# Editing an antibody Fv against holo-[acyl-carrier-protein] synthase

A helix-borne phenylalanine, flanked by leucine and lysine, marked the site studied on holo-[acyl-carrier-protein] synthase from an Acidimicrobiaceae bacterium. No binder was made or assayed; all structures and binding effects were predicted.

Target: MSTRSSILFKVVSIRTGIDILEVHRMRESILRTPNLRERLFFESEISFAYARANPYGALAARFCAKEAAMKALGKGMRGARFREIEVIRLPTGEPTLRFFGGAKETFLELGVVSLSVSMSHSETIASALCAFVIDEEVTPRS

Starting Fv: VH: QVQLQESGPGLVAPSQSLSITCTVSGFSLSISAVNWVRQPPGKGLEWLGMISNSGKTYYNSALKSRLSISKDNSKSQVFLKMNSLHTDDTARYYCARANFLVIAYWGQGTTVTVSS VL: DIVLTQSPASLSASVGETVTITCRASGNVEGFLAWYQQKQGKSPQLLVYYADSLADGVPSRFSGSGSGTQYSLKINSLQPDDFGSYYCQHSYGLKTFGGGTKLEIK

A model of the two together, with the target as the first chain:
């Protein structure tokens, strides 16, 4: 008969974040506040955005992606900075994220198996969603 | 607890096809990608391809015309097929689980010799 | 396709020495670079990922660095257990391994 032995449970966790921003608010903030663009975005993100027809839509979408990622990390704004998360385009054109500093430490501690980020914008609204899939083993509490 | 085990034919004649089965346990193929890597005797590692959690496949460009990767999530199995074998396809073949950006869990590998 | 060029292909060193192995990418891999150690007859073992993050259980005498197209693995104060083969690997799009570096005891 079965003895009282430890059983490992397989747990799949999903952490998500979503964010929405009006494009005009991004534009107004950047124009009003010196160096805000450089405080929020990497040179790669800025170069990408300003090569597009709607630069402020592209910047707003990346802002949303970083906010969504911060929510998925679970630290909120005080635990991670915008310059700790970079939106990268893969050769396929798909977006992904690169993490630095405290955001990187938190991301690695989570043990993420799969990361998805999706961004979209119109002329007036930007949005992004971030999802982390985490595969954990846990021991039942006795 | 994550385990991957390759099962292959051992010896295969040139011009024939290679089929290897990777049986996994301790994780679900519906959430993790599986990669195939080979290593010829005394040589380096060569990435062959992968199958994503959603079933999308990606292949090493140099070998793409000869490779096919598929899976059966319900059987926890991933399959590698390589056609038109040459003697330089002799290698140890690994399957491995990837976590996001890294190949973290490796099988022990199975040796395949292509010889007449 | 991004090609990784490792150097040197082999090197001999004594216990206690510090060695550096380099990996040059033909295009920017955005820090999505990992280092693996493989001992004779064994499967590869992850050492470093994200260019500079140590995998669990890896001694702090190992360190990764680099960005863009240039990456390095440094091993301070070599121990007998460090001898074997080392590979870099990127995950920017498709995956590719470097050609490897054999580290042998002098």

HC and LC denote the binder's heavy and light chains, each numbered sequentially.

## LC Phe32→Thr

With LC Phe32→Thr, the binder was predicted to rank far below the starting design. The CDR-L1 ring had rested against target Thr96 and Arg98. The mutant could not be placed reliably, so the suggestion that threonine was too small to cover this strand remained tentative.

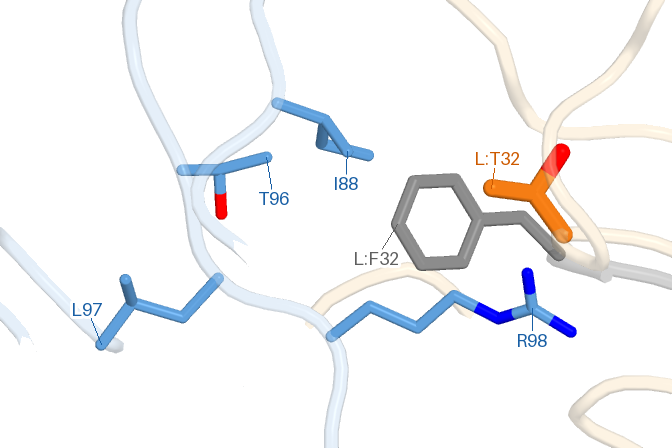
LC Phe32→Thr near target Thr96 and Arg98, with the old side chain gray, the new one orange and target residues blue. Only one of the repeated predictions is pictured each time, with dashes for its possible hydrogen bonds; the text goes by what most predictions agree on, which may be fewer bonds.

## LC Tyr49→Ile

For predicted binding, the framework edit LC Tyr49→Ile was beneficial, and it was kept. Tyrosine had contacted target Leu108, whereas isoleucine met Arg141. New contacts joined HC Asn99, HC Tyr105 and LC Phe32 to target Val113, Val138 and Ile88, respectively. This added packing may have outweighed the loss of HC Phe100's backbone hydrogen bond to target Val113 and LC Glu30's salt bridge to target Arg98.

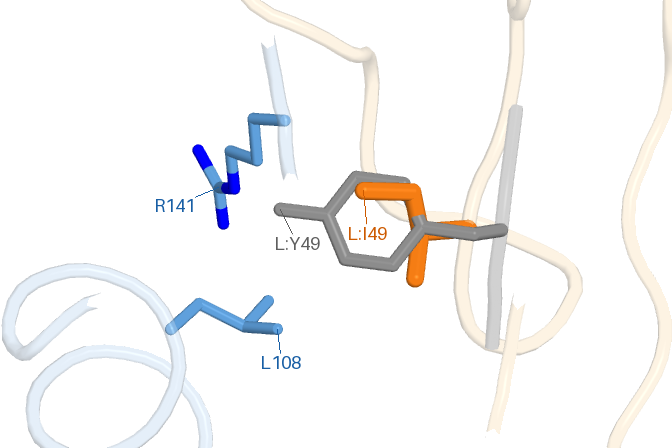
LC Tyr49→Ile with target Leu108 and Arg141.

## HC Asn99→Ser/LC Ile49→Tyr

HC Asn99→Ser/LC Ile49→Tyr was computed to be about equivalent to the best design so far and was not adopted. Serine, in CDR-H3, still touched target Val113, while tyrosine returned from Arg141 to Leu108. The hydrogen bond and salt bridge just lost reappeared, and the Val138 and Ile88 contacts just gained disappeared. Serine may have offset the reversion, but it was not examined alone.

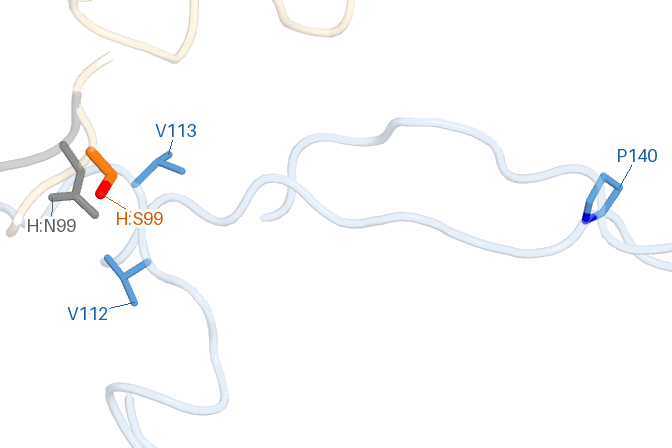
HC Asn99→Ser near target Val112 and Val113.

## LC Glu30→Arg/LC Leu54→Phe

When the binder took on LC Glu30→Arg/LC Leu54→Phe, its predicted engagement was enhanced, and both edits were retained. In CDR-L1, arginine preserved the contact with target Ile88 and the backbone hydrogen bond to Arg98 while removing a negative charge near Glu86. In CDR-L2, leucine had grazed target Arg141, and phenylalanine found no lasting partner. Relief of repulsion was a plausible cause, although neither edit was isolated.

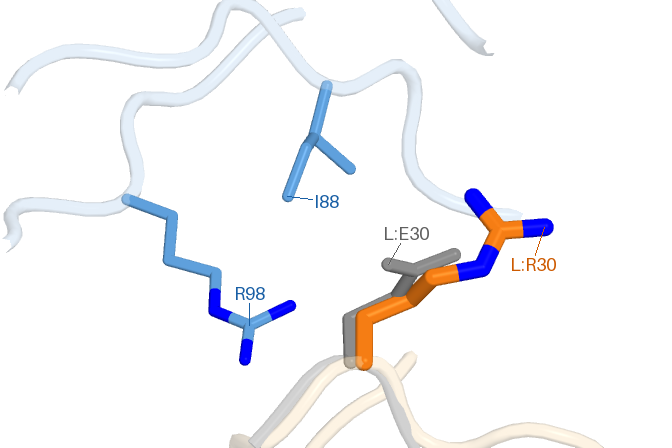
LC Glu30→Arg with target Ile88 and Arg98.

## HC Phe100→Leu

HC Phe100→Leu was likely a setback. In the best design so far, this CDR-H3 ring lay against target Phe107 and Leu115, and its backbone again hydrogen-bonded to Val113. Leucine touched Phe107 and Val112 but lost Leu115 and the bond, suggesting that it filled this hydrophobic patch less well.

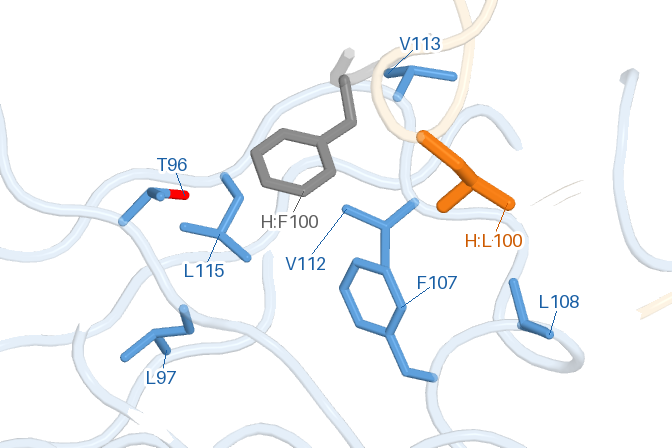
HC Phe100→Leu among target Phe107, Val112, Val113 and Leu115.

## LC Phe32→Leu/LC Tyr50→Arg

Versus the best design so far, LC Phe32→Leu/LC Tyr50→Arg was probably a far weaker binder. Leucine held none of the ring's contacts with target Ile88, Thr96 and Arg98. In CDR-L2, tyrosine had lain along target Lys104, Phe107 and Leu108, with a backbone hydrogen bond to Lys104; arginine kept only Phe107. Either aromatic loss could have contributed.

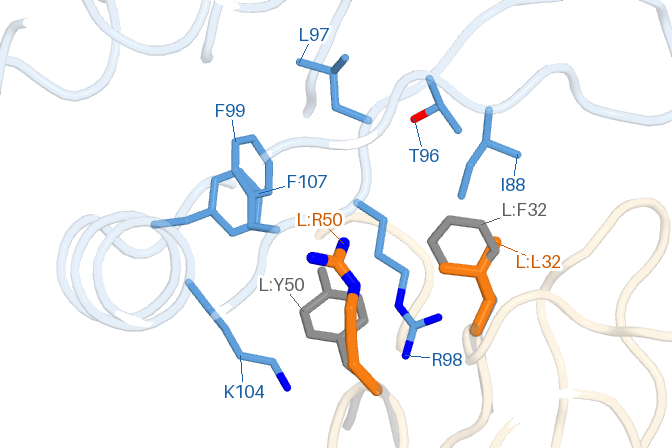
LC Phe32→Leu/LC Tyr50→Arg near target Ile88, Thr96, Arg98, Lys104 and Phe107.

## LC Phe32→Asp

With LC Phe32→Asp, the predicted rank fell far below the best design so far. Aspartate formed a salt bridge with target Arg98 but gave up Ile88 and Thr96. Despite some new packing elsewhere, hydrogen bonds from LC Arg30 to target Arg98 and LC Ser53 to target Lys104 were lost. Charge pairing apparently could not replace a broad ring.

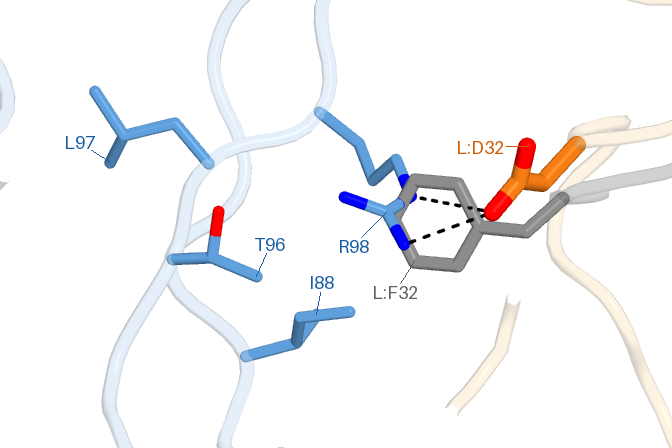
LC Phe32→Asp with target Ile88, Thr96 and Arg98.

## LC Tyr92→Leu

As far as predicted binding went, LC Tyr92→Leu was detrimental. This CDR-L3 position stayed against target Leu90 and Pro91, but leucine, lacking a hydroxyl, lost the hydrogen bond to the Arg89 backbone. LC Phe32 also left target Thr96. Hydrophobic contact alone seemed insufficient here.

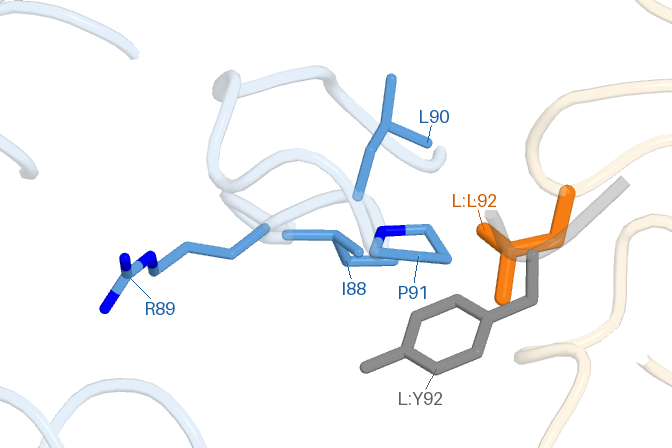
LC Tyr92→Leu beside target Arg89, Leu90 and Pro91.

## HC Ser32→Lys

HC Ser32→Lys was computed to be far worse than the best design so far. The CDR-H1 serine had only brushed target Val113; lysine pressed against it and formed a salt bridge with Asp135, while LC Phe32 lost target Thr96. These contacts did not explain so large a decline, though crowding was possible.

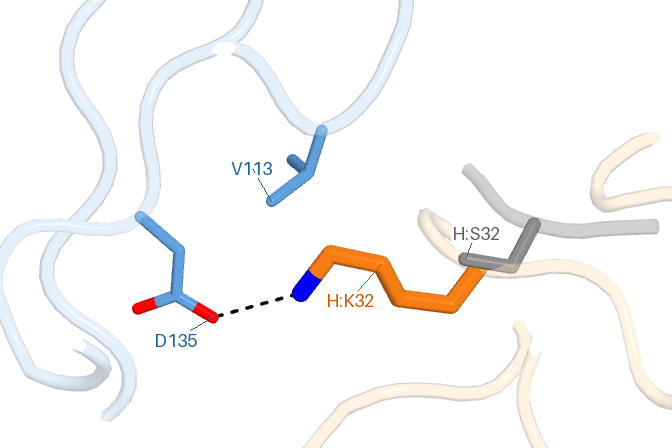
HC Ser32→Lys with target Val113 and Asp135.

## HC Asn99→Val

Once the binder carried HC Asn99→Val, its modelled engagement improved, and the edit was kept. Asparagine had by then only skimmed target Val112 and Val113, whereas valine nestled against Val113 and Val138. HC Ile31 gained contact with target Val113 and a backbone hydrogen bond to Ser114, although LC Tyr50 lost target Phe107. A compact nonpolar side chain probably suited this valine-rich surface.

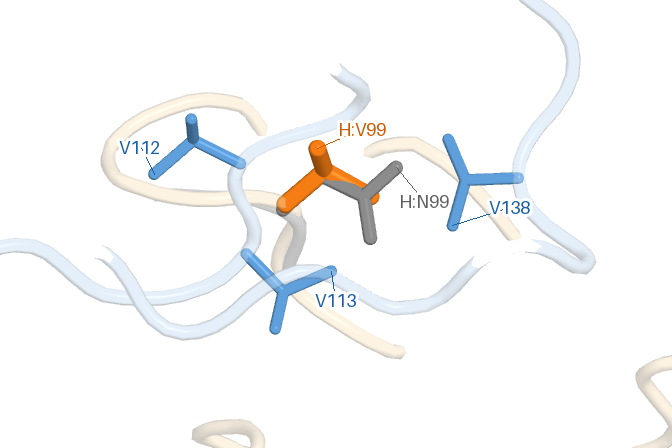
HC Asn99→Val among target Val112, Val113 and Val138.

## HC Arg97→Lys/HC Phe100→Leu

HC Arg97→Lys/HC Phe100→Leu was likely a major setback. In CDR-H3, lysine scarcely reached target Asp135, with which arginine had formed a salt bridge. Leucine kept the backbone bond and touched target Phe107 and Val112 through Ser114, but again missed Leu115. HC Ile31 lost several contacts. Leucine had been unfavorable in an earlier background, so lysine's share was uncertain.

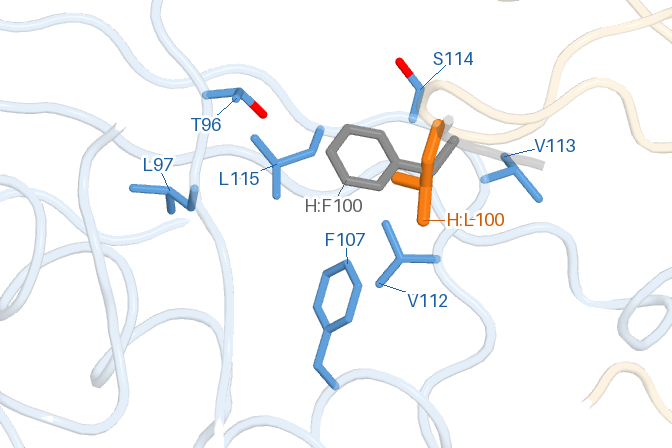
HC Phe100→Leu near target Phe107, Val113, Ser114 and Leu115.

## HC Tyr105→Trp

Against the best design so far, HC Tyr105→Trp was probably the weaker binder. The CDR-H3 tyrosine had lightly touched target Val138, and tryptophan made no persistent contact. HC Val99 lost target Val138, and HC Ile31 lost its bond to target Ser114, suggesting that the larger ring disturbed neighboring residues.

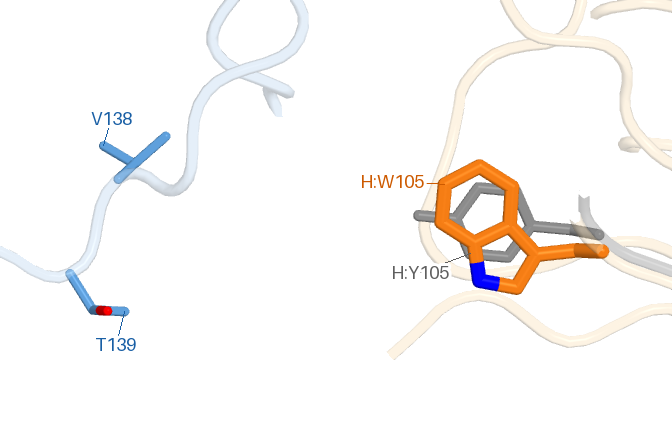
HC Tyr105→Trp near target Val138 and Thr139.

## HC Arg97→Trp

With HC Arg97→Trp, the binder likely ranked below the best design so far. Tryptophan traded the salt bridge to target Asp135 for packing against Val113 and Val138, and HC Ile31 lost its hold on target Val113, Ser114 and Asp135. Together with the lysine mutant, this suggested a need for arginine's charge and reach.

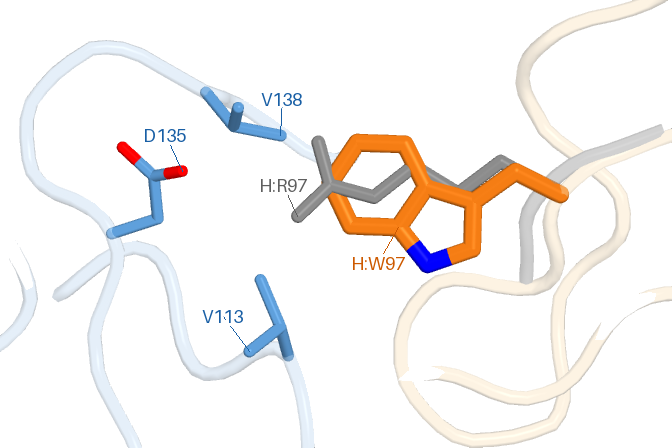
HC Arg97→Trp with target Val113, Asp135 and Val138.

## HC Phe100→Tyr/LC Arg30→Asp

For predicted binding, HC Phe100→Tyr/LC Arg30→Asp was strongly detrimental. Tyrosine kept phenylalanine's contacts and added hydrogen bonds to target Thr96 and the Leu97 backbone. Aspartate kept arginine's contacts but restored a negative charge near target Glu86, and HC Val99 lost target Val138. Repulsion or the cost of burying a hydroxyl could have been responsible; the two were not separated.

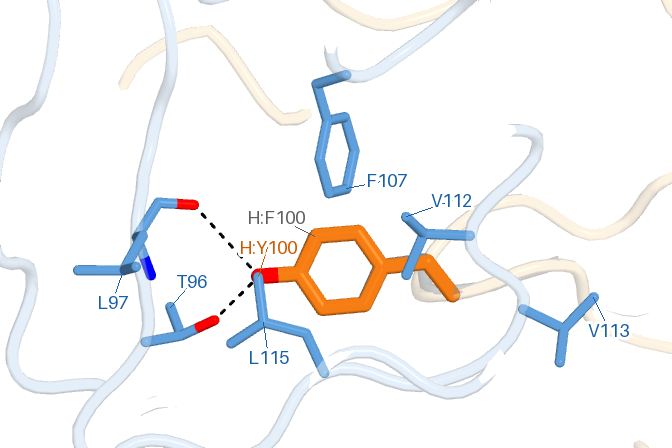
HC Phe100→Tyr near target Thr96, Leu97, Phe107 and Leu115.

## What the target wanted from a binder

The best design overall carried HC Asn99→Val/LC Glu30→Arg/LC Tyr49→Ile/LC Leu54→Phe. It was predicted to bind far better than the start, with a confidently modelled interface.

Final Fv: VH: QVQLQESGPGLVAPSQSLSITCTVSGFSLSISAVNWVRQPPGKGLEWLGMISNSGKTYYNSALKSRLSISKDNSKSQVFLKMNSLHTDDTARYYCARAVFLVIAYWGQGTTVTVSS VL: DIVLTQSPASLSASVGETVTITCRASGNVRGFLAWYQQKQGKSPQLLVIYADSFADGVPSRFSGSGSGTQYSLKINSLQPDDFGSYYCQHSYGLKTFGGGTKLEIK

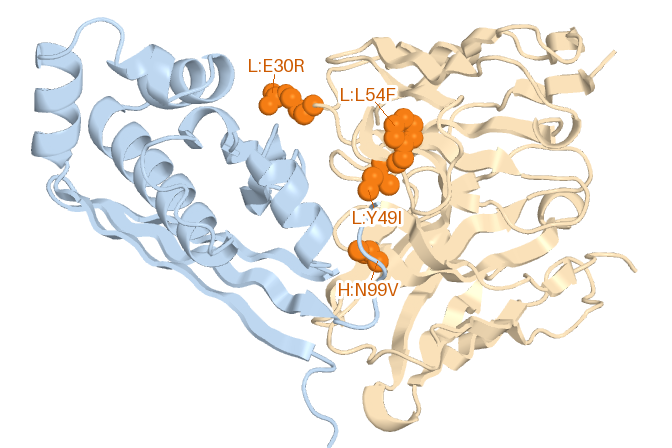
The final complex, with the target pale blue, the binder pale orange and side chains that differ from the start as orange spheres.

The predictions favored aromatic coverage: HC Phe100 against target Phe107 and Leu115, LC Phe32 across target Ile88, Thr96 and Arg98, and LC Tyr92 bonded to the target Arg89 backbone. LC Tyr50 along target Lys104 and Leu108 probably belonged with these, though it was never changed alone. They also favored compact hydrophobes at HC position 99 and LC position 49, and HC Arg97 paired with target Asp135. Unedited HC Ile31 and LC Asp52 added packing and a salt bridge, respectively.

The predictions disfavored replacing those rings with smaller side chains, lysine at HC position 32, tryptophan at HC positions 97 and 105 and, less certainly, an acid at LC position 30. New salt bridges or hydrogen bonds did not in themselves improve predicted binding.